Q: What surface of the target does the binder cover?

A: The target is a DUF2190 family protein from Gammaproteobacteria. The binder, an antibody Fv, covers mostly loops bearing a mix of charged and hydrophobic side chains. All structures and binding effects here are computed, and would take experiments to confirm.

Q: The target sequence is MRIADGNKIDLTAPIGGFIKDVPAKYGSLIVVPNYSAKEGQVVSCTYRGLFDGPIKAGDSPTFTGEDAYFHDGEFTKTLPVGDGAVTVPVGVFIDNGVLLMGFSVSG

The starting antibody is VH: QVQLQESGPGLVAPSQSLSITCTVSGFSLTSSKINWVRQPPGKGLEWLGMISYFGNTYYNSALKSRLSISKDNSKSQVFLKMNSLHTDDTARYYCARESPKDPGYWGQGTTVTVSS VL: DIVLTQSPASLSASVGETVTITCRASGNIDTDIAWYQQKQGKSPQLLVYYAGFLADGVPSRFSGSGSGTQYSLKINSLQPDDFGSYYCQHLDPPRTFGGGTKLEIK

Structure prediction before any mutation:
């Protein structure tokens, strides 16, 4: 039985809350909250679609479909390194944004 | 430390164009949005527009046809251009930083007077 | 575009008092609102964003609240440094400011 439409999911805001339009890692998923919410509040989040979000300093994506990664709250074309780094793409840089594809990013 | 500094022409004649440069330091333009706001003497604040992380721009609906915002990430500069100036465009013009979970940092502003 | 009606336009109060400034939106804005303080001759400063989130470095005697079309900024135990102008702003582009509230010492 389908529970929800395919691009959005209602989530309980974690410690620190959600800020509208600020991408966040929620478990194995990158989500973009549709509203700001304090911890414990339920909020609609989008996990697929084309988004405008912060880019790691020094990156210069060309928006040609190159792999996009998410690290420390920022998108990057550079494979992240270090403990807890997510080395699976979250989507692609295309059409002057990041196309989030709803991938599991924990492996 | 975060700093924003507006640099503009001071005095401009009506019907001409205004160009203001916002030079930033202490942060990257790829991780912040920049807003432009003006304040006429003795009056309230008016939002002009913003440029987002990837360079997407948004404008005040009433001023949209006269405004252009662009940036150069490598030079840490954001540019405001306004065409077809009127005397009621006289104001102090500010650039302001916006980033996730961070307070807005504002420049000191630059005064532009539109007069013949 | 969303129109913000800010009230009162001016307010006189004494140090130590509690004041509340309101901002009414012409349509539902889903907490997409910020509050700014502007002291005489200075640039505006962010106080509160998304209705109830306090900006870093802002004293806890400032608080924001509201939902739908009705929002408020509350200042507890006014300090001498709190006198100046206050603005609300709708945050979803195209963005709009309220008309401002001048807070003066009584």
């Amino acid at each position: 039985m389908r529970i929800a439409d395919g691009n959005k999911i209602d989530l309980t805001a974690p410690i620190g809350g959600f800020i509208k339009d600020v991408p966040a890692k929620y478990g194995s998923l990158i989500v973009v909250p549709n509203y700001s919410a304090k911890e414990g509040q339920v909020v609609s989040c989008t996990y697929r679609g084309l988004f405008d979000g912060p880019i790691k300093a020094g990156d210069s994506p060309t928006f040609t479909g190159e792999d996009a990664y998410f690290h420390d709250g920022e998108f990057t074309k550079t494979l992240p390194v270090g403990d807890g780094a997510v080395t699976v793409p979250v989507g692609v840089f295309i059409d002057n944004g990041v196309l989030l594809m709803g991938f599991s990013v924990s492996g | 430390q975060v700093q924003l500094q507006e640099s503009g022409p001071g005095l401009v004649a009506p019907s001409q164009s205004l160009s203001i440069t916002c030079t930033v330091s202490g942060f990257s333009l790829t991780s912040s949005k920049i807003n432009w706001v003006r304040q006429p003497p003795g009056k309230g604040l008016e939002w002009l527009g913003m440029i987002s992380y990837f360079g997407n721009t948004y404008y005040n609906s009433a001023l949209k046809s006269r405004l252009s915002i662009s940036k150069d990430n490598s030079k840490s500069q954001v540019f405001l251009k306004m065409n077809s100036l009127h005397t009621d465009d006289t104001a102090r013009y500010y650039c302001a930083r916006e980033s996730p979970k961070d307070p807005g940092y504002w420049g000191q502003g630059t005064t532009v007077t539109v007069s013949s | 575009d969303i129109v913000l009606t800010q009230s009162p336009a001016s307010l006189s109060a004494s140090v130590g008092e509690t004041v509340t400034i309101t901002c009414r939106a012409s349509g539902n804005i889903d907490t997409d609102i910020a509050w700014y303080q502007q002291k005489q001759g200075k640039s505006p400063q962010l106080l509160v964003y998304y209705a109830g989130f306090l900006a870093d470095g802002v004293p806890s005697r400032f608080s924001g609240s509201g939902s739908g079309t009705q929002y408020s900024l509350k200042i507890n135990s006014l300090q001498p440094d709190d006198f100046g102008s206050y603005y609300c702003q709708h945050l979803d582009p195209p963005r709009t400011f309220g008309g401002g509230t001048k807070l003066e010492i009584k």

How are residues named?

A: H: and L: mark the heavy and light chains, each numbered sequentially. Unprefixed residues belong to the target. Each variant is built on and compared with the incumbent, the best design so far.

Q: What happens with H:Tyr53 to Arg and H:Pro100 to Arg?

A: The variant ranks far worse. H:Tyr53 in CDR-H2 lies against Asp52, Gly53 and Pro54, and H:Pro100 in CDR-H3 against Val22. With the arginines, no reliable pose emerges. Flexible, charged side chains may replace these rings poorly.

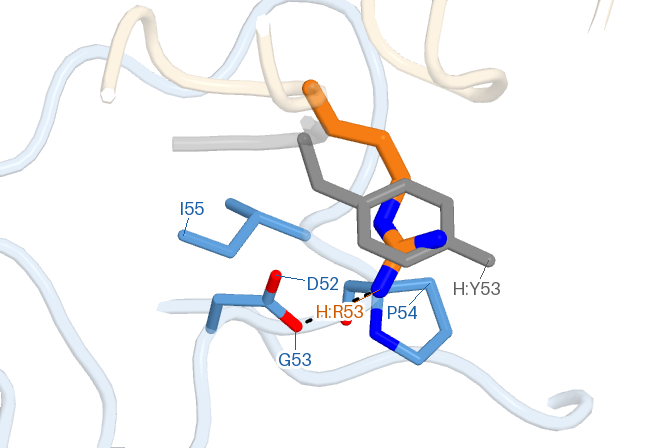
H:Tyr53 to Arg beside Asp52, Gly53 and Pro54, with the old side chain gray, the new one orange and target residues blue. Here and below, any dashes link polar atoms that lie close in one sampled model; the text follows the consensus of the predictions, so the two can differ.

Q: And H:Ser28 to Ile with L:Phe53 to Ile?

A: These are predicted to diminish binding. H:Ser28 in CDR-H1 touches Ala57, while L:Phe53 in CDR-L2 spans Ile19 and Ser36 through Lys38. The variant's placement is uncertain, so its contacts offer no explanation.

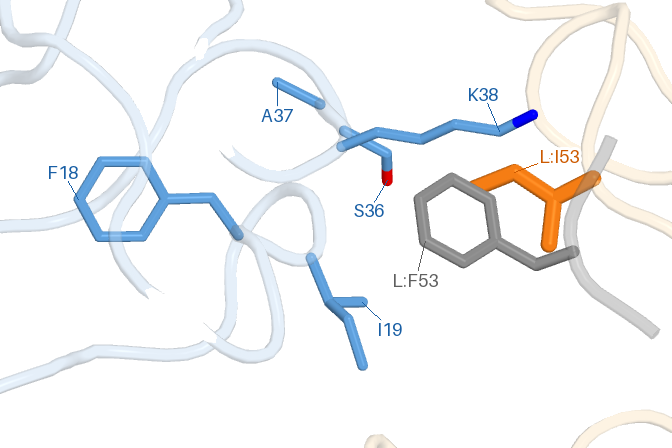
L:Phe53 to Ile near Ile19, Ser36 and Lys38.

Q: What about H:Pro100 to Tyr and L:Asp92 to Ser?

A: The ranking hardly moves. Tyrosine keeps the Val22 contact, reaches Pro54 and hydrogen-bonds to Glu74. In CDR-L3, serine hydrogen-bonds to Lys20, which the aspartate only grazes. The added contacts bring no net gain, and the starting design stays.

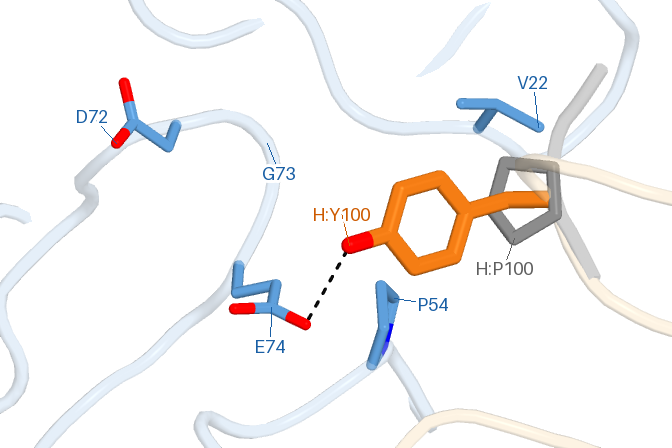
H:Pro100 to Tyr near Val22, Pro54 and Glu74.

Q: How do H:Phe54 to Tyr and L:Asp30 to Tyr fare?

A: Expected affinity is about unchanged. H:Phe54 nestles among Asp52, Ile55, Phe63, Phe93 and Asn96 through Val98. Tyrosine keeps most of this, losing Phe93 and exchanging a hydrogen bond to Asp52 for bonds to Gly53 and Asn96. In CDR-L1, either residue rests on Tyr35.

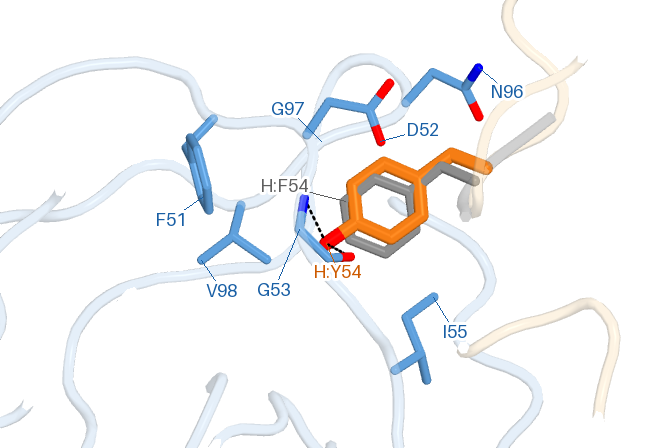
H:Phe54 to Tyr among Asp52, Gly53, Ile55 and Asn96.

Q: What comes of H:Phe54 to Leu with H:Asn56 to Arg?

A: A large boost in binding is predicted, making this the incumbent. Leucine retains Asp52, Ile55, Phe63, Asn96 and Gly97, and its backbone hydrogen bond moves from Asp52 to Asn96. Arginine replaces asparagine's bonds to Asp52 and Asn96 with one to the Asn96 backbone. L:Gly52 also gains a backbone bond to Lys38. The smaller leucine may let CDR-H2 settle better, though the credit cannot be divided.

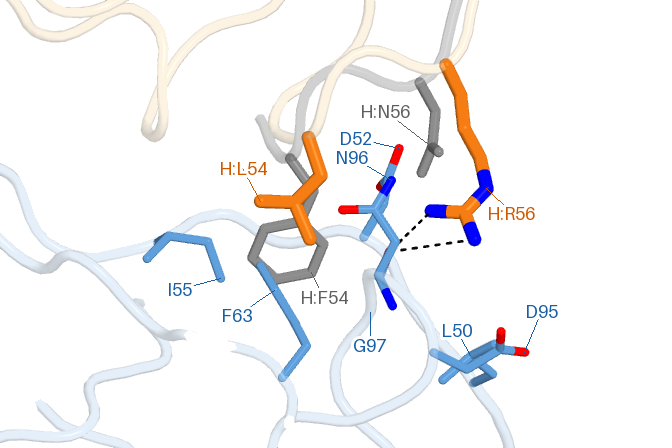
H:Phe54 to Leu and H:Asn56 to Arg near Asp52, Phe63 and Asn96.

Q: What of L:Asp32 to Phe and L:Asp92 to Gly?

A: Together they are expected to reduce affinity sharply. In the incumbent, both aspartates form salt bridges with Lys20. Phenylalanine merely leans on it, glycine has no lasting contact, and the L:Gly52 bond disappears. Leaving the lysine without either countercharge is the likely cost.

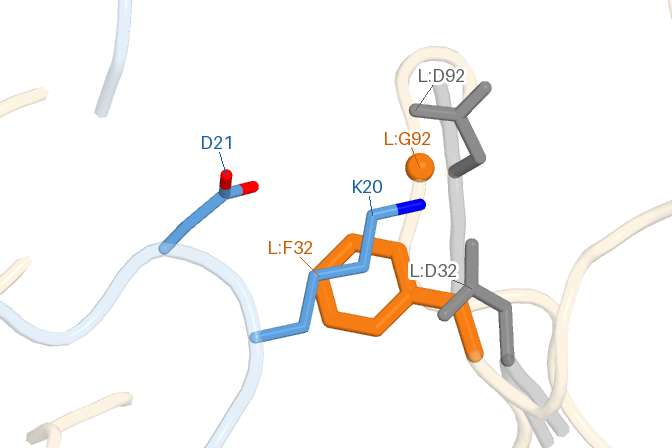
L:Asp32 to Phe and L:Asp92 to Gly beside Lys20 and Asp21.

Q: And H:Tyr53 to Arg alongside H:Leu54 to Met?

A: This ranks much worse. Both original residues pack around Asp52, and the variant cannot be placed with confidence. H:Arg53 has now appeared in two such variants, which casts suspicion on it without isolating it.

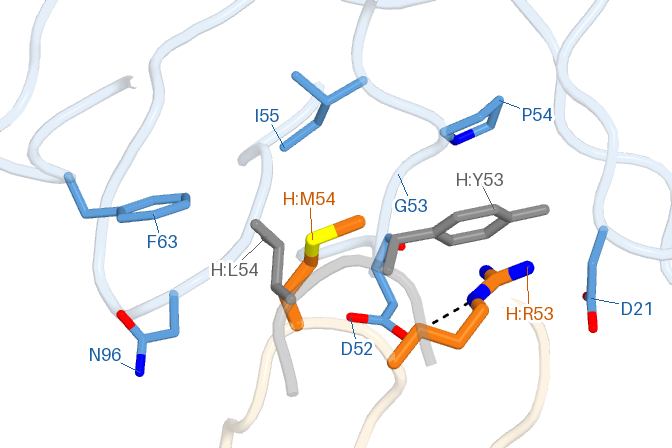
H:Tyr53 to Arg and H:Leu54 to Met near Asp52, Pro54 and Phe63.

Q: What do H:Tyr58 to Asp and H:Ser99 to Ala do?

A: They are expected to enhance affinity, and both carry forward. Neither position, in CDR-H2 and CDR-H3 respectively, holds the target before or after. H:Pro100 gains Pro54 while H:Leu54 loses Gly97. An indirect effect on loop shape is possible, but the contacts leave the gain unexplained.

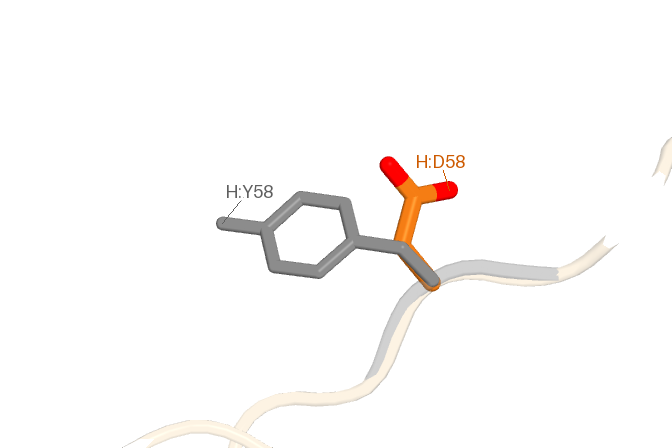
H:Tyr58 to Asp, with no target residue close enough to draw.

Q: How about H:Leu54 to Asn with L:Asp92 to Gly?

A: Predicted binding diminishes. Asparagine hydrogen-bonds to the Asn96 backbone but gives up leucine's packing on Ile55 and Phe63, while glycine removes a salt bridge to Lys20. H:Arg56 loses its bond too. A new bond from H:Ser31 to Glu74 apparently cannot compensate.

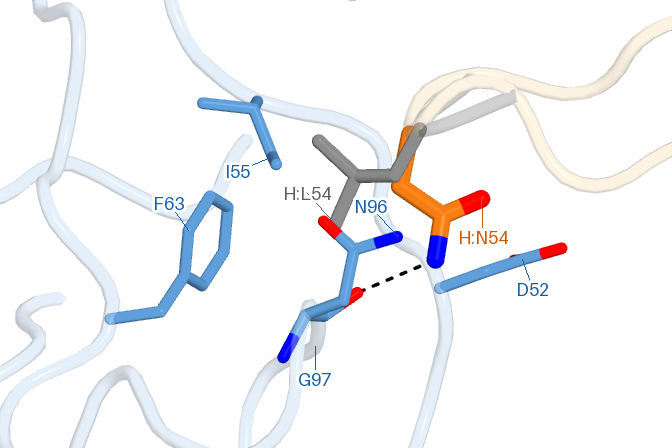
H:Leu54 to Asn near Ile55, Phe63 and Asn96.

Q: What follows from H:Leu54 to Phe and H:Arg56 to Leu?

A: The variant ranks far worse, with no dependable pose. Phenylalanine is accommodated in the starting design, so suspicion leans toward H:Leu56, whose side chain cannot make arginine's hydrogen bond to Asn96.

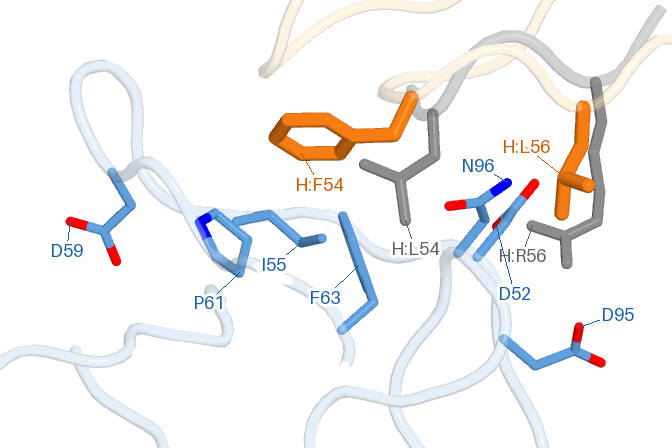
H:Leu54 to Phe and H:Arg56 to Leu near Phe63, Asp95 and Asn96.

Q: And H:Arg56 to Asn with L:Phe53 to Glu?

A: Affinity is expected to fall. Asparagine bonds to Asp52 instead of the Asn96 backbone. Glutamate abandons phenylalanine's packing on Ile19 and only brushes Lys38, so opposite charges yield no salt bridge here. H:Thr30 also loses its packing on Ile55.

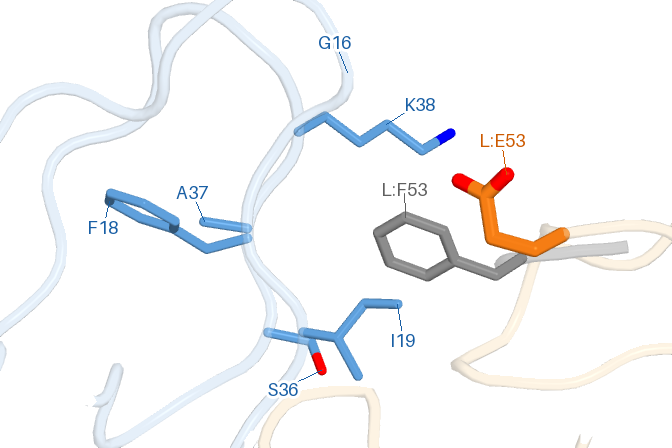
L:Phe53 to Glu near Ile19 and Lys38.

Q: What about H:Ser31 to Met and L:Thr31 to Ser?

A: They are predicted to diminish binding greatly. In CDR-H1, serine skims Pro54, Ile55 and Glu74, whereas methionine presses on Ala57 and Glu74. In CDR-L1, a faint touch on Ser36 vanishes. Methionine may crowd the interface, but these contacts hardly account for so large a drop.

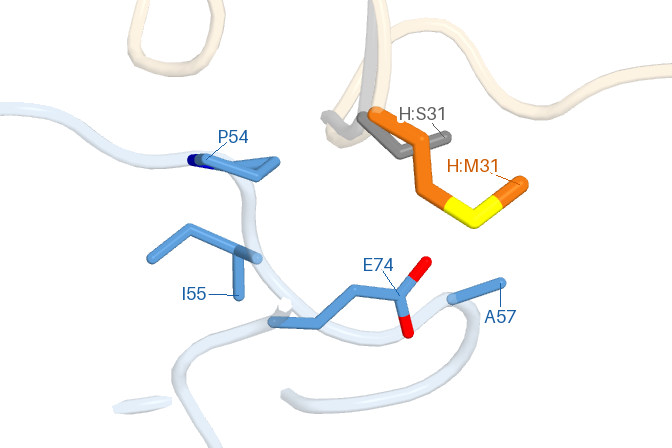
H:Ser31 to Met near Ala57 and Glu74.

Q: How do L:Tyr50 to Val and L:Phe53 to Tyr compare?

A: The pair ranks worse. Valine keeps Ser36 but loses Ile19 and Lys20. The new tyrosine hydrogen-bonds to the Ala37 and Lys38 backbone, yet also leaves Ile19. Uncovering that hydrophobic side chain may cost more than the bonds return.

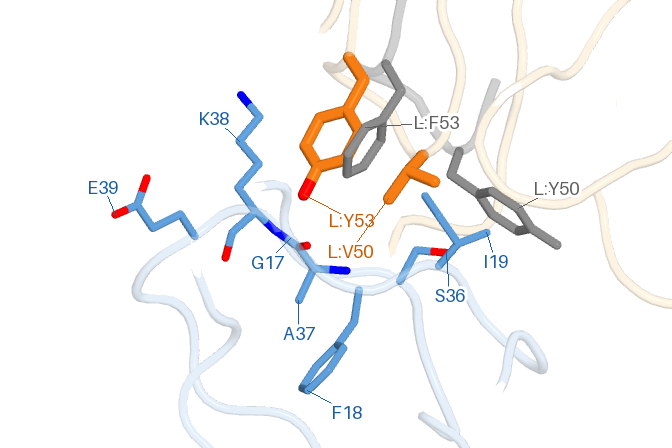
L:Tyr50 to Val and L:Phe53 to Tyr near Ile19, Ser36 and Lys38.

Q: What happens with H:Ser52 to Thr and H:Leu54 to Ile?

A: A steep reduction in affinity is expected. Threonine preserves serine's hydrogen bond to Asp52. Isoleucine keeps Asp52 and Phe63 but trades Ile55 for Asn96, while H:Arg56 and H:Pro100 lose their holds. Both new side chains branch close to the backbone, which may distort CDR-H2.

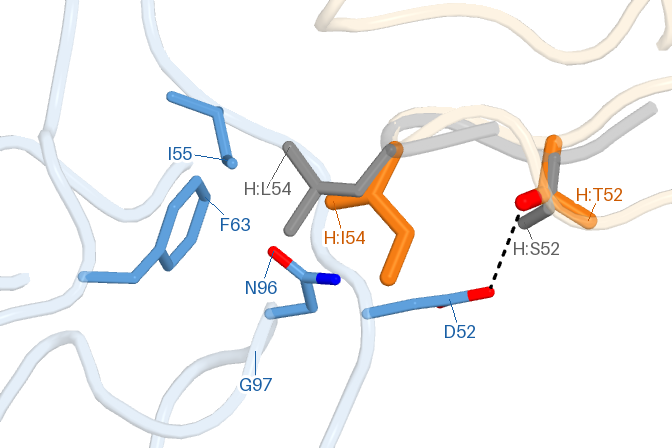
H:Ser52 to Thr and H:Leu54 to Ile near Asp52, Ile55 and Phe63.

Q: And H:Leu54 to Thr with L:Tyr50 to His?

A: This ranks worse than the incumbent. Threonine adds hydrogen bonds to Asn96 but misses Ile55. Histidine keeps Ile19 and bonds to Ser36 but misses Lys20. Again, polar bonds seem a poor exchange for packing.

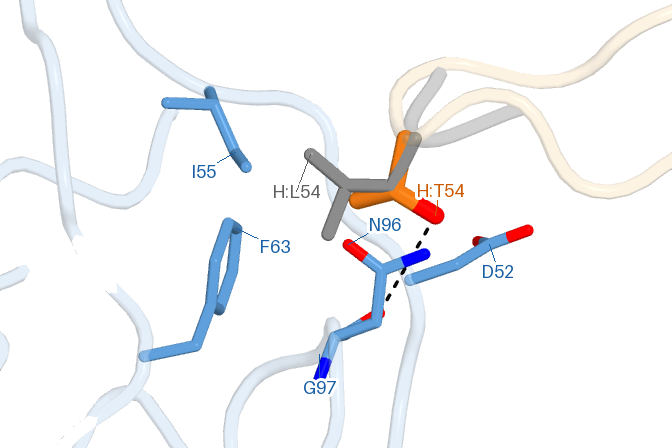
H:Leu54 to Thr near Ile55, Phe63 and Asn96.

Q: What of H:Ser52 to Lys and L:Asp30 to His?

A: These are predicted to boost binding, and both are kept. Lysine gives up serine's hydrogen bond and only just reaches Asp52, while histidine rests on Tyr35 as aspartate does. Positive charge near Asp52 might help, but the contacts show no clear cause.

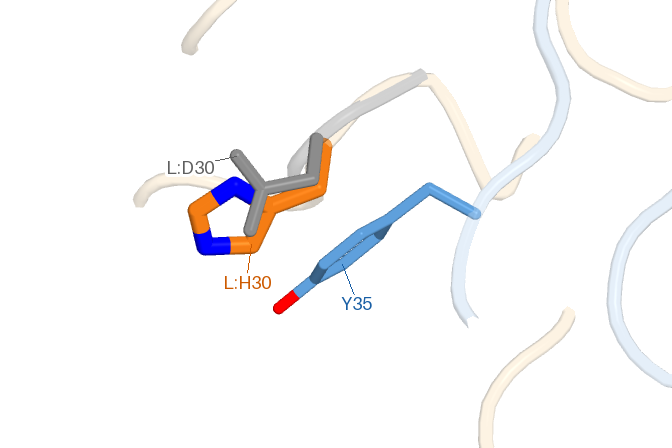
L:Asp30 to His beside Tyr35.

Q: Which design is best overall?

A: That last incumbent, which ranks far better than the start and has a confidently modelled interface. It carries H:Lys52, H:Leu54, H:Arg56, H:Asp58, H:Ala99 and L:His30.

Its sequence is VH: QVQLQESGPGLVAPSQSLSITCTVSGFSLTSSKINWVRQPPGKGLEWLGMIKYLGRTDYNSALKSRLSISKDNSKSQVFLKMNSLHTDDTARYYCAREAPKDPGYWGQGTTVTVSS VL: DIVLTQSPASLSASVGETVTITCRASGNIHTDIAWYQQKQGKSPQLLVYYAGFLADGVPSRFSGSGSGTQYSLKINSLQPDDFGSYYCQHLDPPRTFGGGTKLEIK

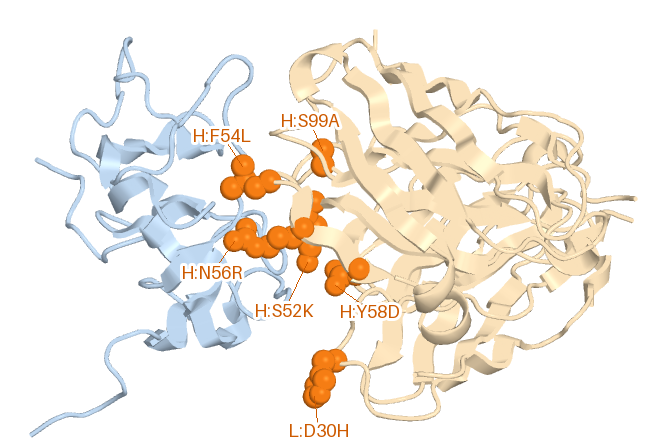
The final complex, with the target pale blue, the binder pale orange and side chains that differ from the start as orange spheres.

Q: So what does this target want from a binder?

A: On the heavy chain, the predictions favor a hydrophobic side chain reaching both Ile55 and Phe63, best seen with H:Leu54, paired with H:Arg56 bonding to the Asp95 and Asn96 backbone. Around them, H:Tyr53 lies over Pro54, H:Thr30 hydrogen-bonds to the Ile55 backbone, and H:Pro100 touches Val22.

On the light chain, they favor acidic L:Asp32 and L:Asp92 at Lys20, and aromatic L:Tyr50 and L:Phe53 over Ile19.

They disfavor variants that strip the acids from Lys20, uncover Ile19, or bring in H:Arg53, H:Met31, or Asn, Thr or Ile in place of H:Leu54. Since the substitutions come in pairs, each single preference is an inference, but extra hydrogen bonds repeatedly fail to make up for lost packing.